Scientist: The target is the DUF5659 domain-containing protein from Bacteria candidate phyla.
Target sequence: MQAENSDYDNGYFTSSELSLCAALITLGFPLYSLDKTNPQKAVFVFKYTPDLDKTIEEFWSKQLRIEPISFFEAQRFVKSRIYGG
Starting nanobody, our first parent: QVQLVESGGGLVQPRGSLRLSCAASGFTSSILYMSWYRQAPGKEREMVSTILISGGGTNYSDSVKGRFTISRDNAKNTVYLHMNSLKPEDTAVYYCNAFGRYGDPWGQGTQVTVSS

Predicted structure:
Amino acid sequence: MQAENSDYDNGYFTSSELSLCAALITLGFPLYSLDKTNPQKAVFVFKYTPDLDKTIEEFWSKQLRIEPISFFEAQRFVKSRIYGG
Amino acid sequence: QVQLVESGGGLVQPRGSLRLSCAASGFTSSILYMSWYRQAPGKEREMVSTILISGGGTNYSDSVKGRFTISRDNAKNTVYLHMNSLKPEDTAVYYCNAFGRYGDPWGQGTQVTVSS
Repeated sequence: MQAENSDYDNGYFTSSELSLCAALITLGFPLYSLDKTNPQKAVFVFKYTPDLDKTIEEFWSKQLRIEPISFFEAQRFVKSRIYGG
Repeated sequence: QVQLVESGGGLVQPRGSLRLSCAASGFTSSILYMSWYRQAPGKEREMVSTILISGGGTNYSDSVKGRFTISRDNAKNTVYLHMNSLKPEDTAVYYCNAFGRYGDPWGQGTQVTVSS
């Protein structure tokens, strides 16, 4: 778990946590941008909303419920964007 | 590898309804989700709604919740935005966007104008 790789900044949420980002995407939060300037550490950017913040809290407290095939698929797509890039 | 074409924009009266379409073509199996964004003159582009293509999860901005509905037709590789109870502040160019394995293409946009 790498919660320290996440930050809130000026209306955006950023994170390098792949599983968190895949979960957000699976629940319909679109990626605002993907920063691959450092190839060893991709940074995912989401537009901040209160619903996003609540979802992030549920993820870390193990309260989030996600359809598992959709989550696995989102992880595959996210990895493809990082690795292919 | 994926092309997106929006259609259905136009002039509509307040409280009216409109349906936008975004047809995807090319390597559509590479798409994870599609989104509608909009941009009014002098404003930043903002997310309106997002739908997962295979899982069906949806999300909406607060400004459109209860008025807009996003849906998909898998057979046509098309995503729709059903807009109801339209307001002058909904006037914008609406863009379709996809996120997928090989990129996140954008359509050219379609104008929606809600007349006063």
Structures and outcomes alike are computed, not measured: each effect we discuss rests on how a structure prediction model rates the interface. Is this binder improved by Gly55Ser, in CDR2?

Colleague: It appears so; binding is predicted to be stronger, and the mutant becomes the parent. Yet residue 55 only grazes the target's Ser70, as glycine or as serine. The visible gain is elsewhere: the binder's Glu44, in the framework, now forms a salt bridge with the target's Lys47. Those opposite charges may account for the improvement, though how a serine at 55 would bring them together isn't clear from the contacts.

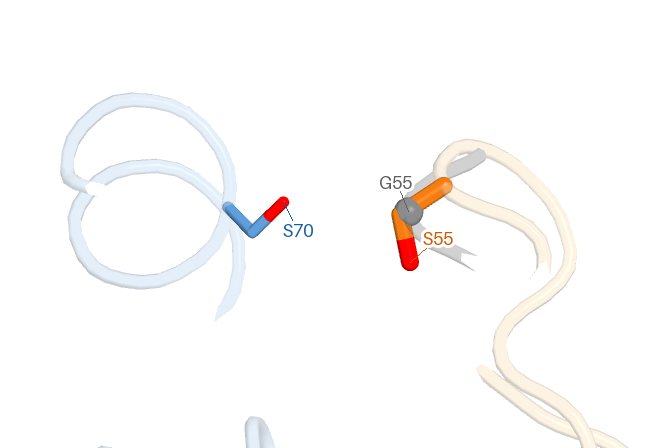
Close-up of Gly55Ser, with the old side chain gray, the new one orange and the target's Ser70 blue. Here and below, any dashes link polar atoms that lie close in one sampled model; some don't hold up in repeat predictions, and the text doesn't count them.

Scientist: Pick the right word for the Asp104Asn mutant's binding: stronger or weaker? That one is in CDR3.

Colleague: Weaker, and by a large margin in the prediction, so the parent stays. Asp104 forms a salt bridge with the target's Arg81. Asparagine is nearly the same size and still hydrogen-bonds to that arginine, but it carries no charge. The likely reason is that a neutral partner is a poor substitute for a negative one beside arginine.

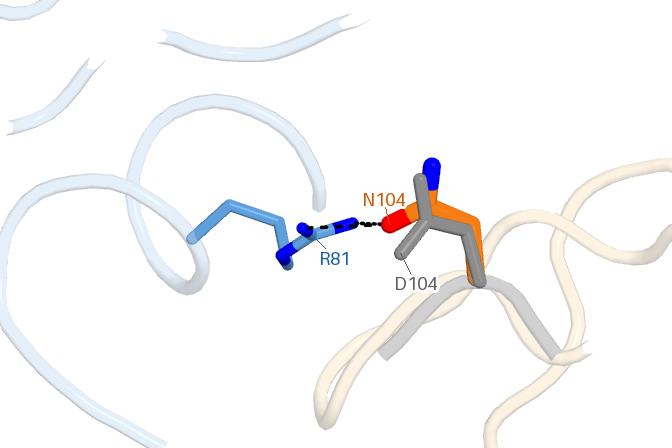
Close-up of Asp104Asn and the target's Arg81.

Scientist: I'm worried Leu32Ile + Gly100Thr might wreck binding. Should I be?

Colleague: Yes, binding is predicted to be far worse, and the parent is kept. In the parent, Leu32 of CDR1 sits among the target's Ile25, Glu73, Ala74 and Phe77, while Gly100 of CDR3 lightly touches Phe77 and Arg81. For the mutant, the model finds no placement it trusts, so there are no new contacts to read. Isoleucine is as greasy as leucine but branches closer to the backbone, and threonine adds bulk where there was none. Either could be at fault; the pair doesn't say which.

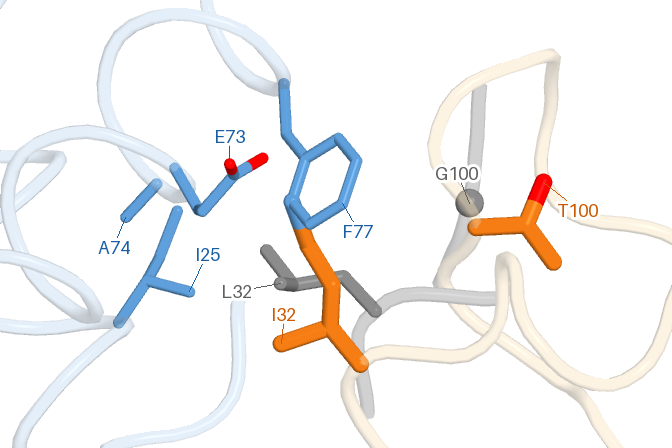
Close-up of Leu32Ile + Gly100Thr, with the target's Ile25, Glu73, Ala74 and Phe77.

Scientist: Is this binder improved by Leu52Gln + Gly100Ser?

Colleague: It appears not; predicted binding worsens greatly, and the parent stands. Leu52, in CDR2, lies lightly against the target's Ile25, Thr26 and Gly28, and Gly100 again grazes Phe77 and Arg81. The mutant gets no dependable pose. A polar glutamine probably suits the neighborhood of Ile25 less well than leucine does, but the serine at 100 could equally be to blame.

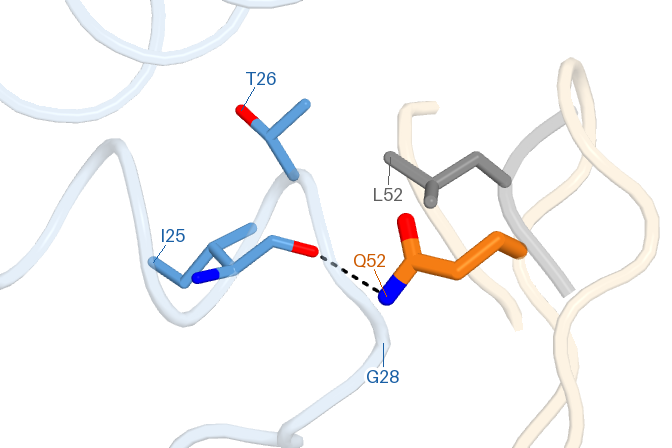
Close-up of Leu52Gln, with the target's Ile25, Thr26 and Gly28.

Scientist: Stronger or weaker: what's the word for Tyr33Gln + Met34Val, both in CDR1?

Colleague: Weaker, by a wide margin in the prediction. The parent is unchanged. Tyr33 rests against the target's Ile25 and Pro30, and its side chain hydrogen-bonds to the backbone of the target's Leu31. Met34 has no steady contact with the target. The mutant's position can't be trusted, but losing tyrosine's aromatic ring is a plausible cause. That remains a guess while the two mutations travel together.

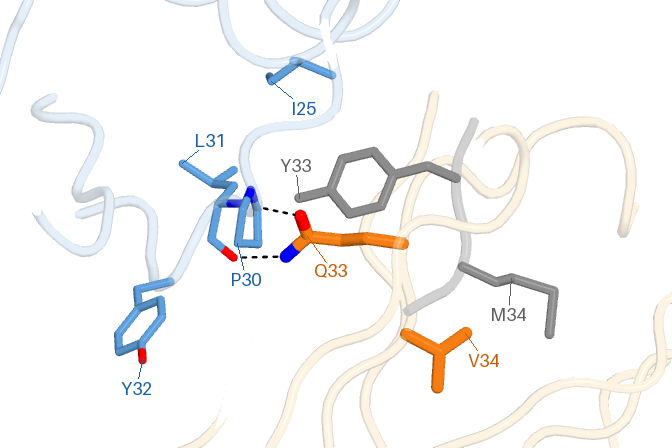
Close-up of Tyr33Gln + Met34Val, with the target's Ile25, Pro30, Leu31 and Tyr32.

Scientist: Now Tyr33Ile by itself. Should I worry that it wrecks binding?

Colleague: Yes, a large loss is predicted, and the parent doesn't change. Isoleucine is greasy enough for the target's Ile25 and Pro30, but it cannot make tyrosine's hydrogen bond to the backbone of Leu31, and it has no ring. Either lack may explain the loss; with no reliable pose for the mutant, the contacts can't settle it.

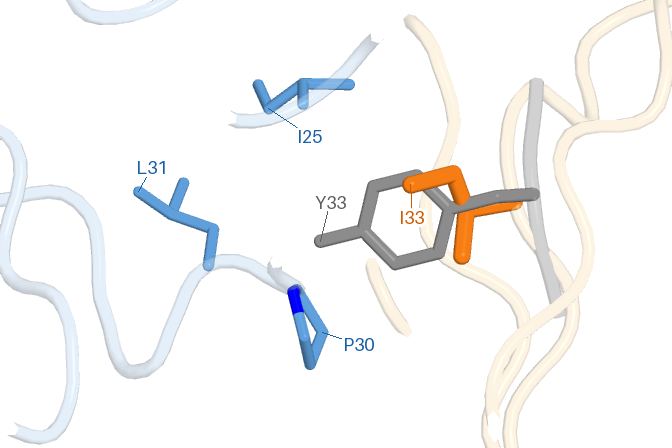
Close-up of Tyr33Ile laid onto the earlier design's pose, with the target's Ile25, Pro30 and Leu31.

Scientist: Does Tyr33Pro improve the binder?

Colleague: It appears not; binding is predicted to be far worse, and we keep the parent. Proline is small, cannot replace the side-chain hydrogen bond to Leu31, and also restricts the loop's backbone. Any of these could matter, and again the model commits to no pose.

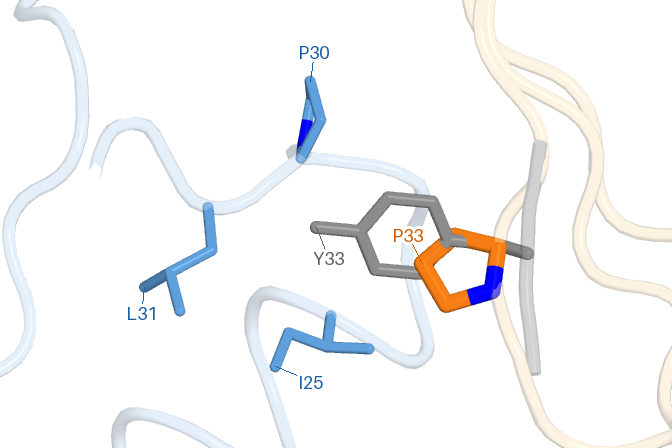
Close-up of Tyr33Pro laid onto the earlier design's pose, with the target's Ile25, Pro30 and Leu31.

Scientist: And Tyr33Trp, which keeps an aromatic ring: stronger or weaker?

Colleague: Weaker, again by a lot in the prediction, so the parent holds. Tryptophan is aromatic but bulkier, and it lacks tyrosine's hydroxyl. An aromatic ring alone therefore doesn't seem to be enough at 33; size, the hydroxyl or both probably count. The mutant's own contacts are too uncertain to say more.

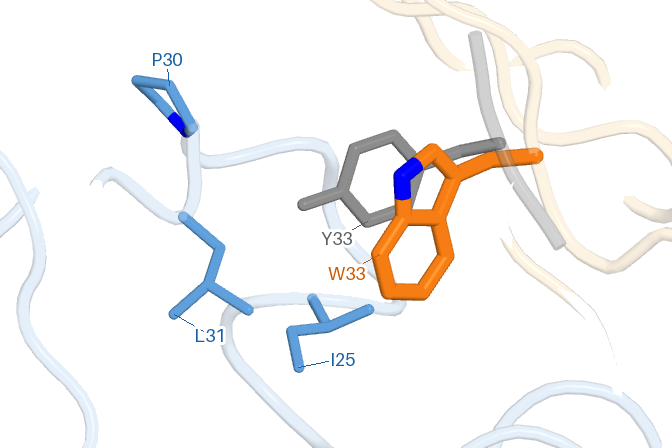
Close-up of Tyr33Trp, with the target's Ile25, Pro30 and Leu31.

Scientist: I'm worried about Met34Val on its own, too. Should I be?

Colleague: No, it is predicted to enhance binding, and it joins the parent. Neither methionine nor valine at 34 has a steady contact with the target, so the contacts don't explain the gain. It does cast light on the earlier pair: since valine at 34 is favorable alone, the glutamine at 33 is the likelier cause of that loss.

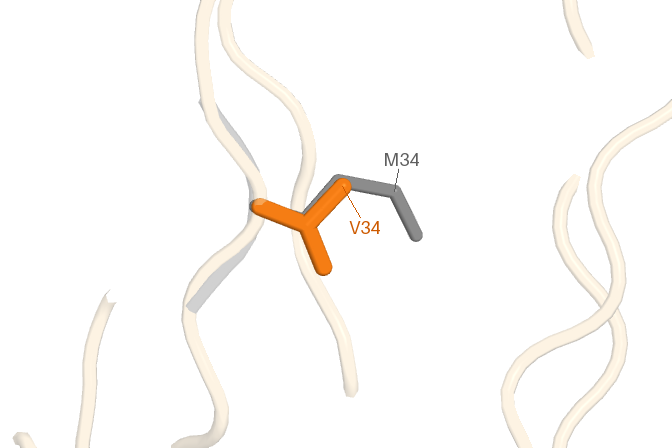
Close-up of Met34Val; no target residue is close enough to be drawn.

Scientist: Is the new parent improved by Gly57Ile, in CDR2?

Colleague: It appears so; stronger binding is predicted, and isoleucine 57 is carried forward. Glycine has no side chain and makes no steady contact here. Isoleucine reaches the target's Leu27 and packs against it, and greasy against greasy is a reasonable explanation for the gain.

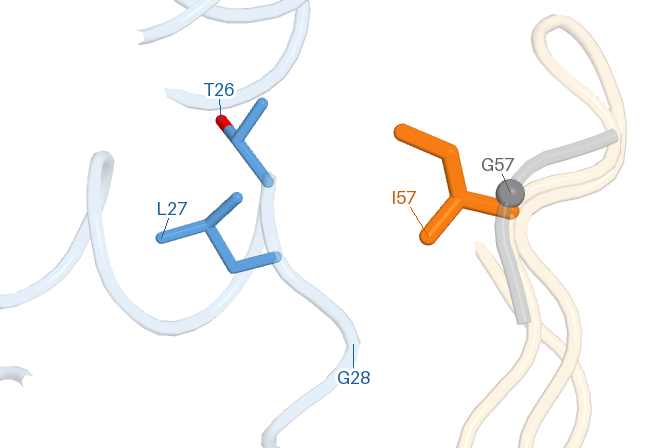
Close-up of Gly57Ile, with the target's Thr26, Leu27 and Gly28.

Scientist: Next, Ile57Gln + Tyr102His. Stronger or weaker?

Colleague: Stronger, in the prediction, and both mutations enter the parent. Glutamine 57 still packs against the target's Leu27, so that contact survives the switch to a polar side chain. In CDR3, Tyr102 packs on the target's Gly85, whereas His102 makes only slight contact with Arg81 and Gly85. The contacts show no clear source for the gain, and the pair doesn't reveal which mutation brings it.

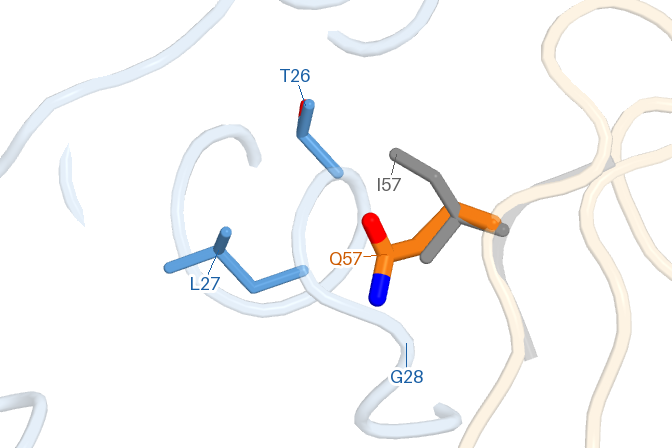
Close-up of Ile57Gln, with the target's Thr26, Leu27 and Gly28.

Scientist: Back to 104, with Asp104Tyr. Is binding at risk?

Colleague: Yes, it is predicted to be far worse, and the parent stays. Tyrosine is large and uncharged, so the salt bridge to the target's Arg81 cannot form. That fits the asparagine result: both replacements give up the negative charge, and both lose heavily. Here the model offers no trustworthy pose either.

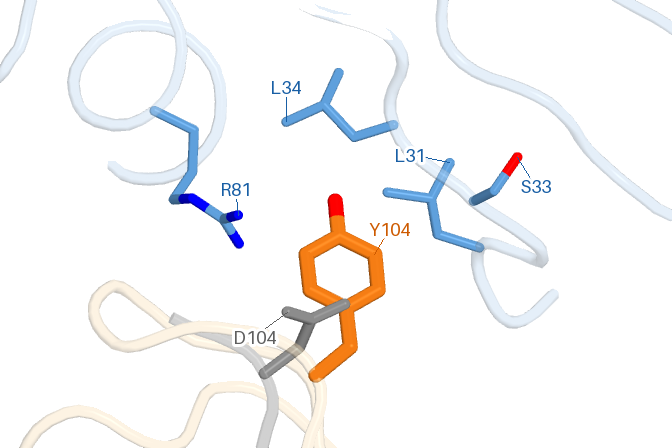
Close-up of Asp104Tyr, with the target's Leu31, Ser33, Leu34 and Arg81.

Scientist: Does Phe99Leu, also in CDR3, improve the parent?

Colleague: It appears not; a large drop is predicted, and the parent is kept. Phe99 packs on the target's Leu31 and Arg81. Leucine is still greasy, but it is smaller and has no aromatic ring, so it probably covers those two residues less well. Its actual placement is unresolved.

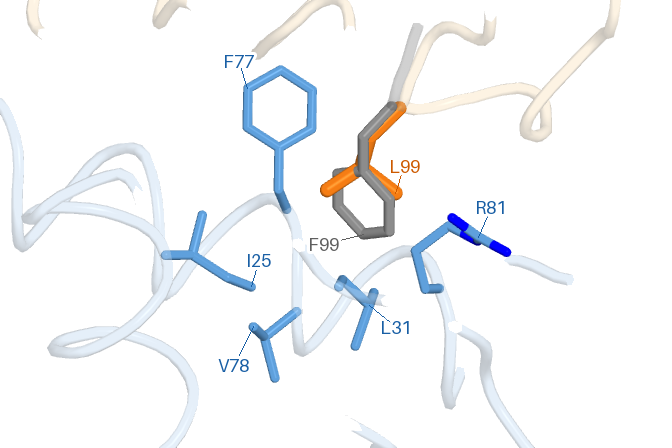
Close-up of Phe99Leu, with the target's Ile25, Leu31, Phe77, Val78 and Arg81.

Scientist: What about Leu52Phe + His102Gly: stronger or weaker?

Colleague: Weaker, and much so by prediction; the parent is unchanged. This time the contacts can be read. Leu52 packs on the target's Ile25 and Thr26, while Phe52 packs on Ile25 and Gly28. Glycine at 102 loses histidine's light touch on Arg81 and Gly85. Nearby, the binder's Leu32 no longer packs on Glu73 and Ala74, and Tyr33 trades Ile25 for Leu31. The bulkier phenylalanine may be pushing its neighbors aside, but the glycine could contribute too.

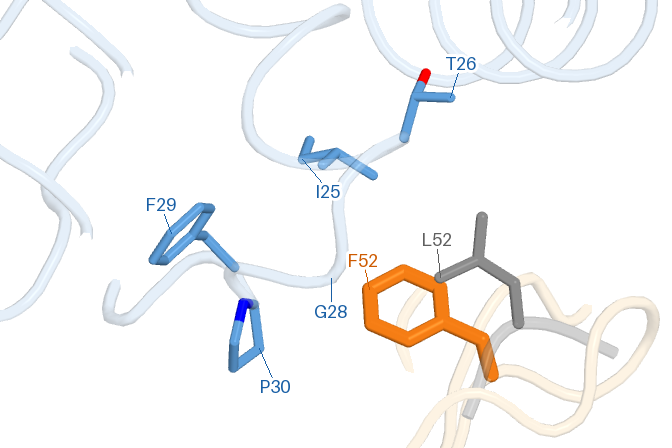
Close-up of Leu52Phe, with the target's Ile25, Thr26, Gly28, Phe29 and Pro30.

Scientist: I'm worried Thr50Gln, in CDR2, might spoil things. Should I be?

Colleague: Yes, binding is predicted to be far worse, so the parent remains. Thr50 sits lightly against the target's Gly28 and Pro30. Glutamine is longer and more polar, and probably fits poorly beside them, though no dependable pose exists to confirm it.

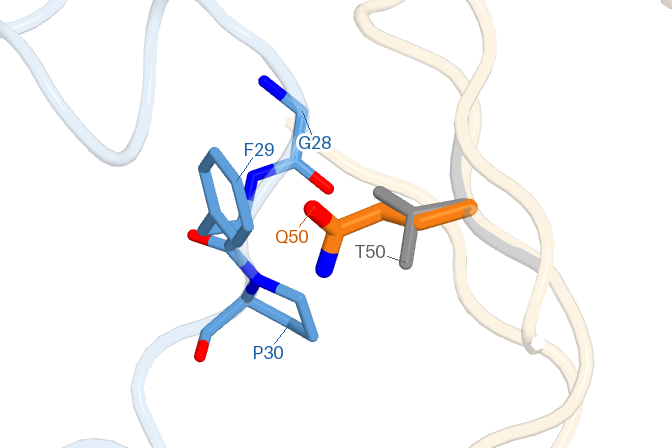
Close-up of Thr50Gln laid onto the earlier design's pose, with the target's Gly28, Phe29 and Pro30.

Scientist: Is the parent improved by Thr50Ile instead?

Colleague: It appears not; predicted binding is about the same, and threonine is retained. Isoleucine packs more fully on the target's Gly28 and Pro30, but the extra contact brings no predicted gain. Being compact and branched like threonine, it is probably simply tolerated.

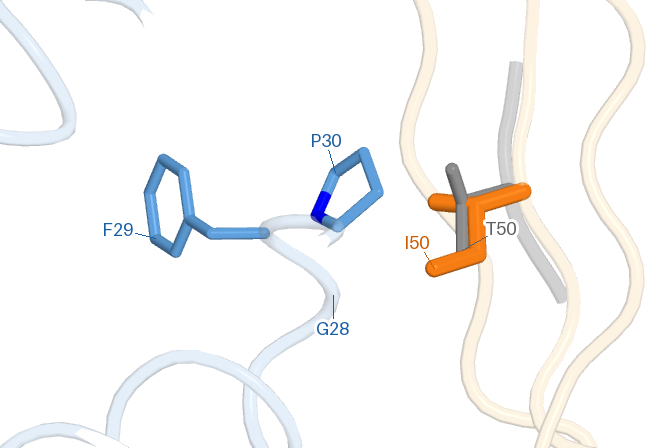
Close-up of Thr50Ile, with the target's Gly28, Phe29 and Pro30.

Scientist: And Tyr33Phe + Gln57Gly: stronger or weaker?

Colleague: Weaker, by a large predicted margin, and the parent stands. Phenylalanine keeps the ring but has no hydroxyl for the hydrogen bond to the backbone of the target's Leu31. Glycine at 57 gives up the packing on Leu27. Both losses are plausible causes, and without a reliable pose they can't be separated.

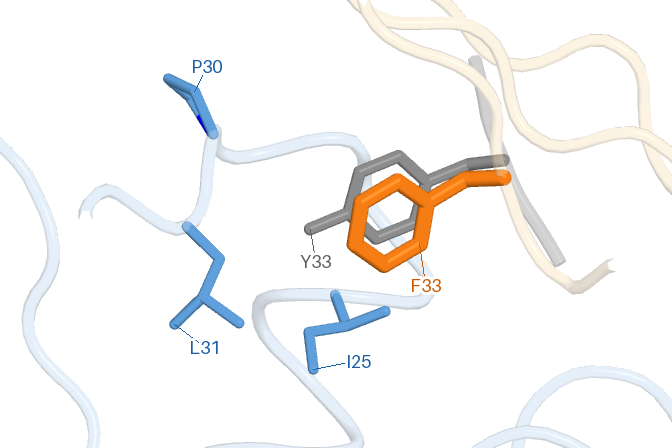
Close-up of Tyr33Phe, with the target's Ile25, Pro30 and Leu31.

Scientist: So which design is best overall?

Colleague: The current parent, which is the start plus Met34Val, Gly55Ser, Gly57Gln and Tyr102His. It is predicted to bind far better than the start, though whether it truly binds is unknown.
Best design: QVQLVESGGGLVQPRGSLRLSCAASGFTSSILYVSWYRQAPGKEREMVSTILISSGQTNYSDSVKGRFTISRDNAKNTVYLHMNSLKPEDTAVYYCNAFGRHGDPWGQGTQVTVSS

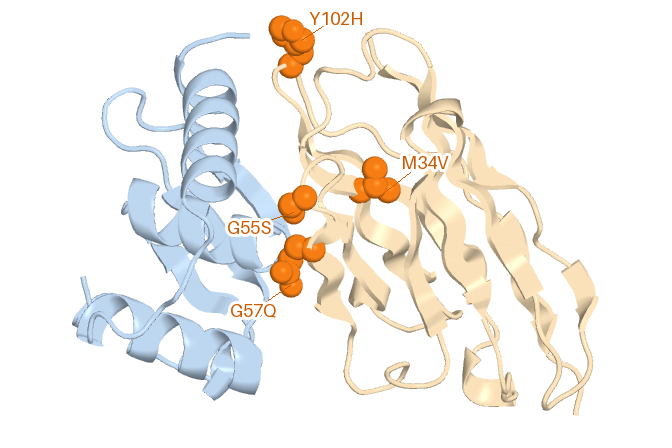
The whole final complex, target pale blue and binder pale orange, with the side chains that differ from the start as orange spheres.

Scientist: What does this target want from a binder, then?

Colleague: The predictions favor tyrosine at 33 above all. Glutamine, isoleucine, proline, tryptophan and phenylalanine all fall far behind, although glutamine and phenylalanine were tried only alongside other mutations. A ring plus a hydroxyl, against the target's Ile25, Pro30 and Leu31, seems to be what counts.

In CDR3, keep a negative charge at 104 for the target's Arg81, and phenylalanine at 99 for Leu31 and Arg81.

Scientist: And the rest of the surface?

Colleague: Leucine looks best at 32 and 52, near the target's Ile25, but with less certainty, because every replacement there came with a second mutation. The same doubt covers Gly100, where threonine and serine appeared only in losing pairs. At 50, stay compact: threonine and isoleucine do equally well, while glutamine is predicted to fail. At 57, favor a side chain that reaches Leu27, whether isoleucine or glutamine, over bare glycine. Serine at 55 and valine at 34 are also favored, for reasons the direct contacts don't show.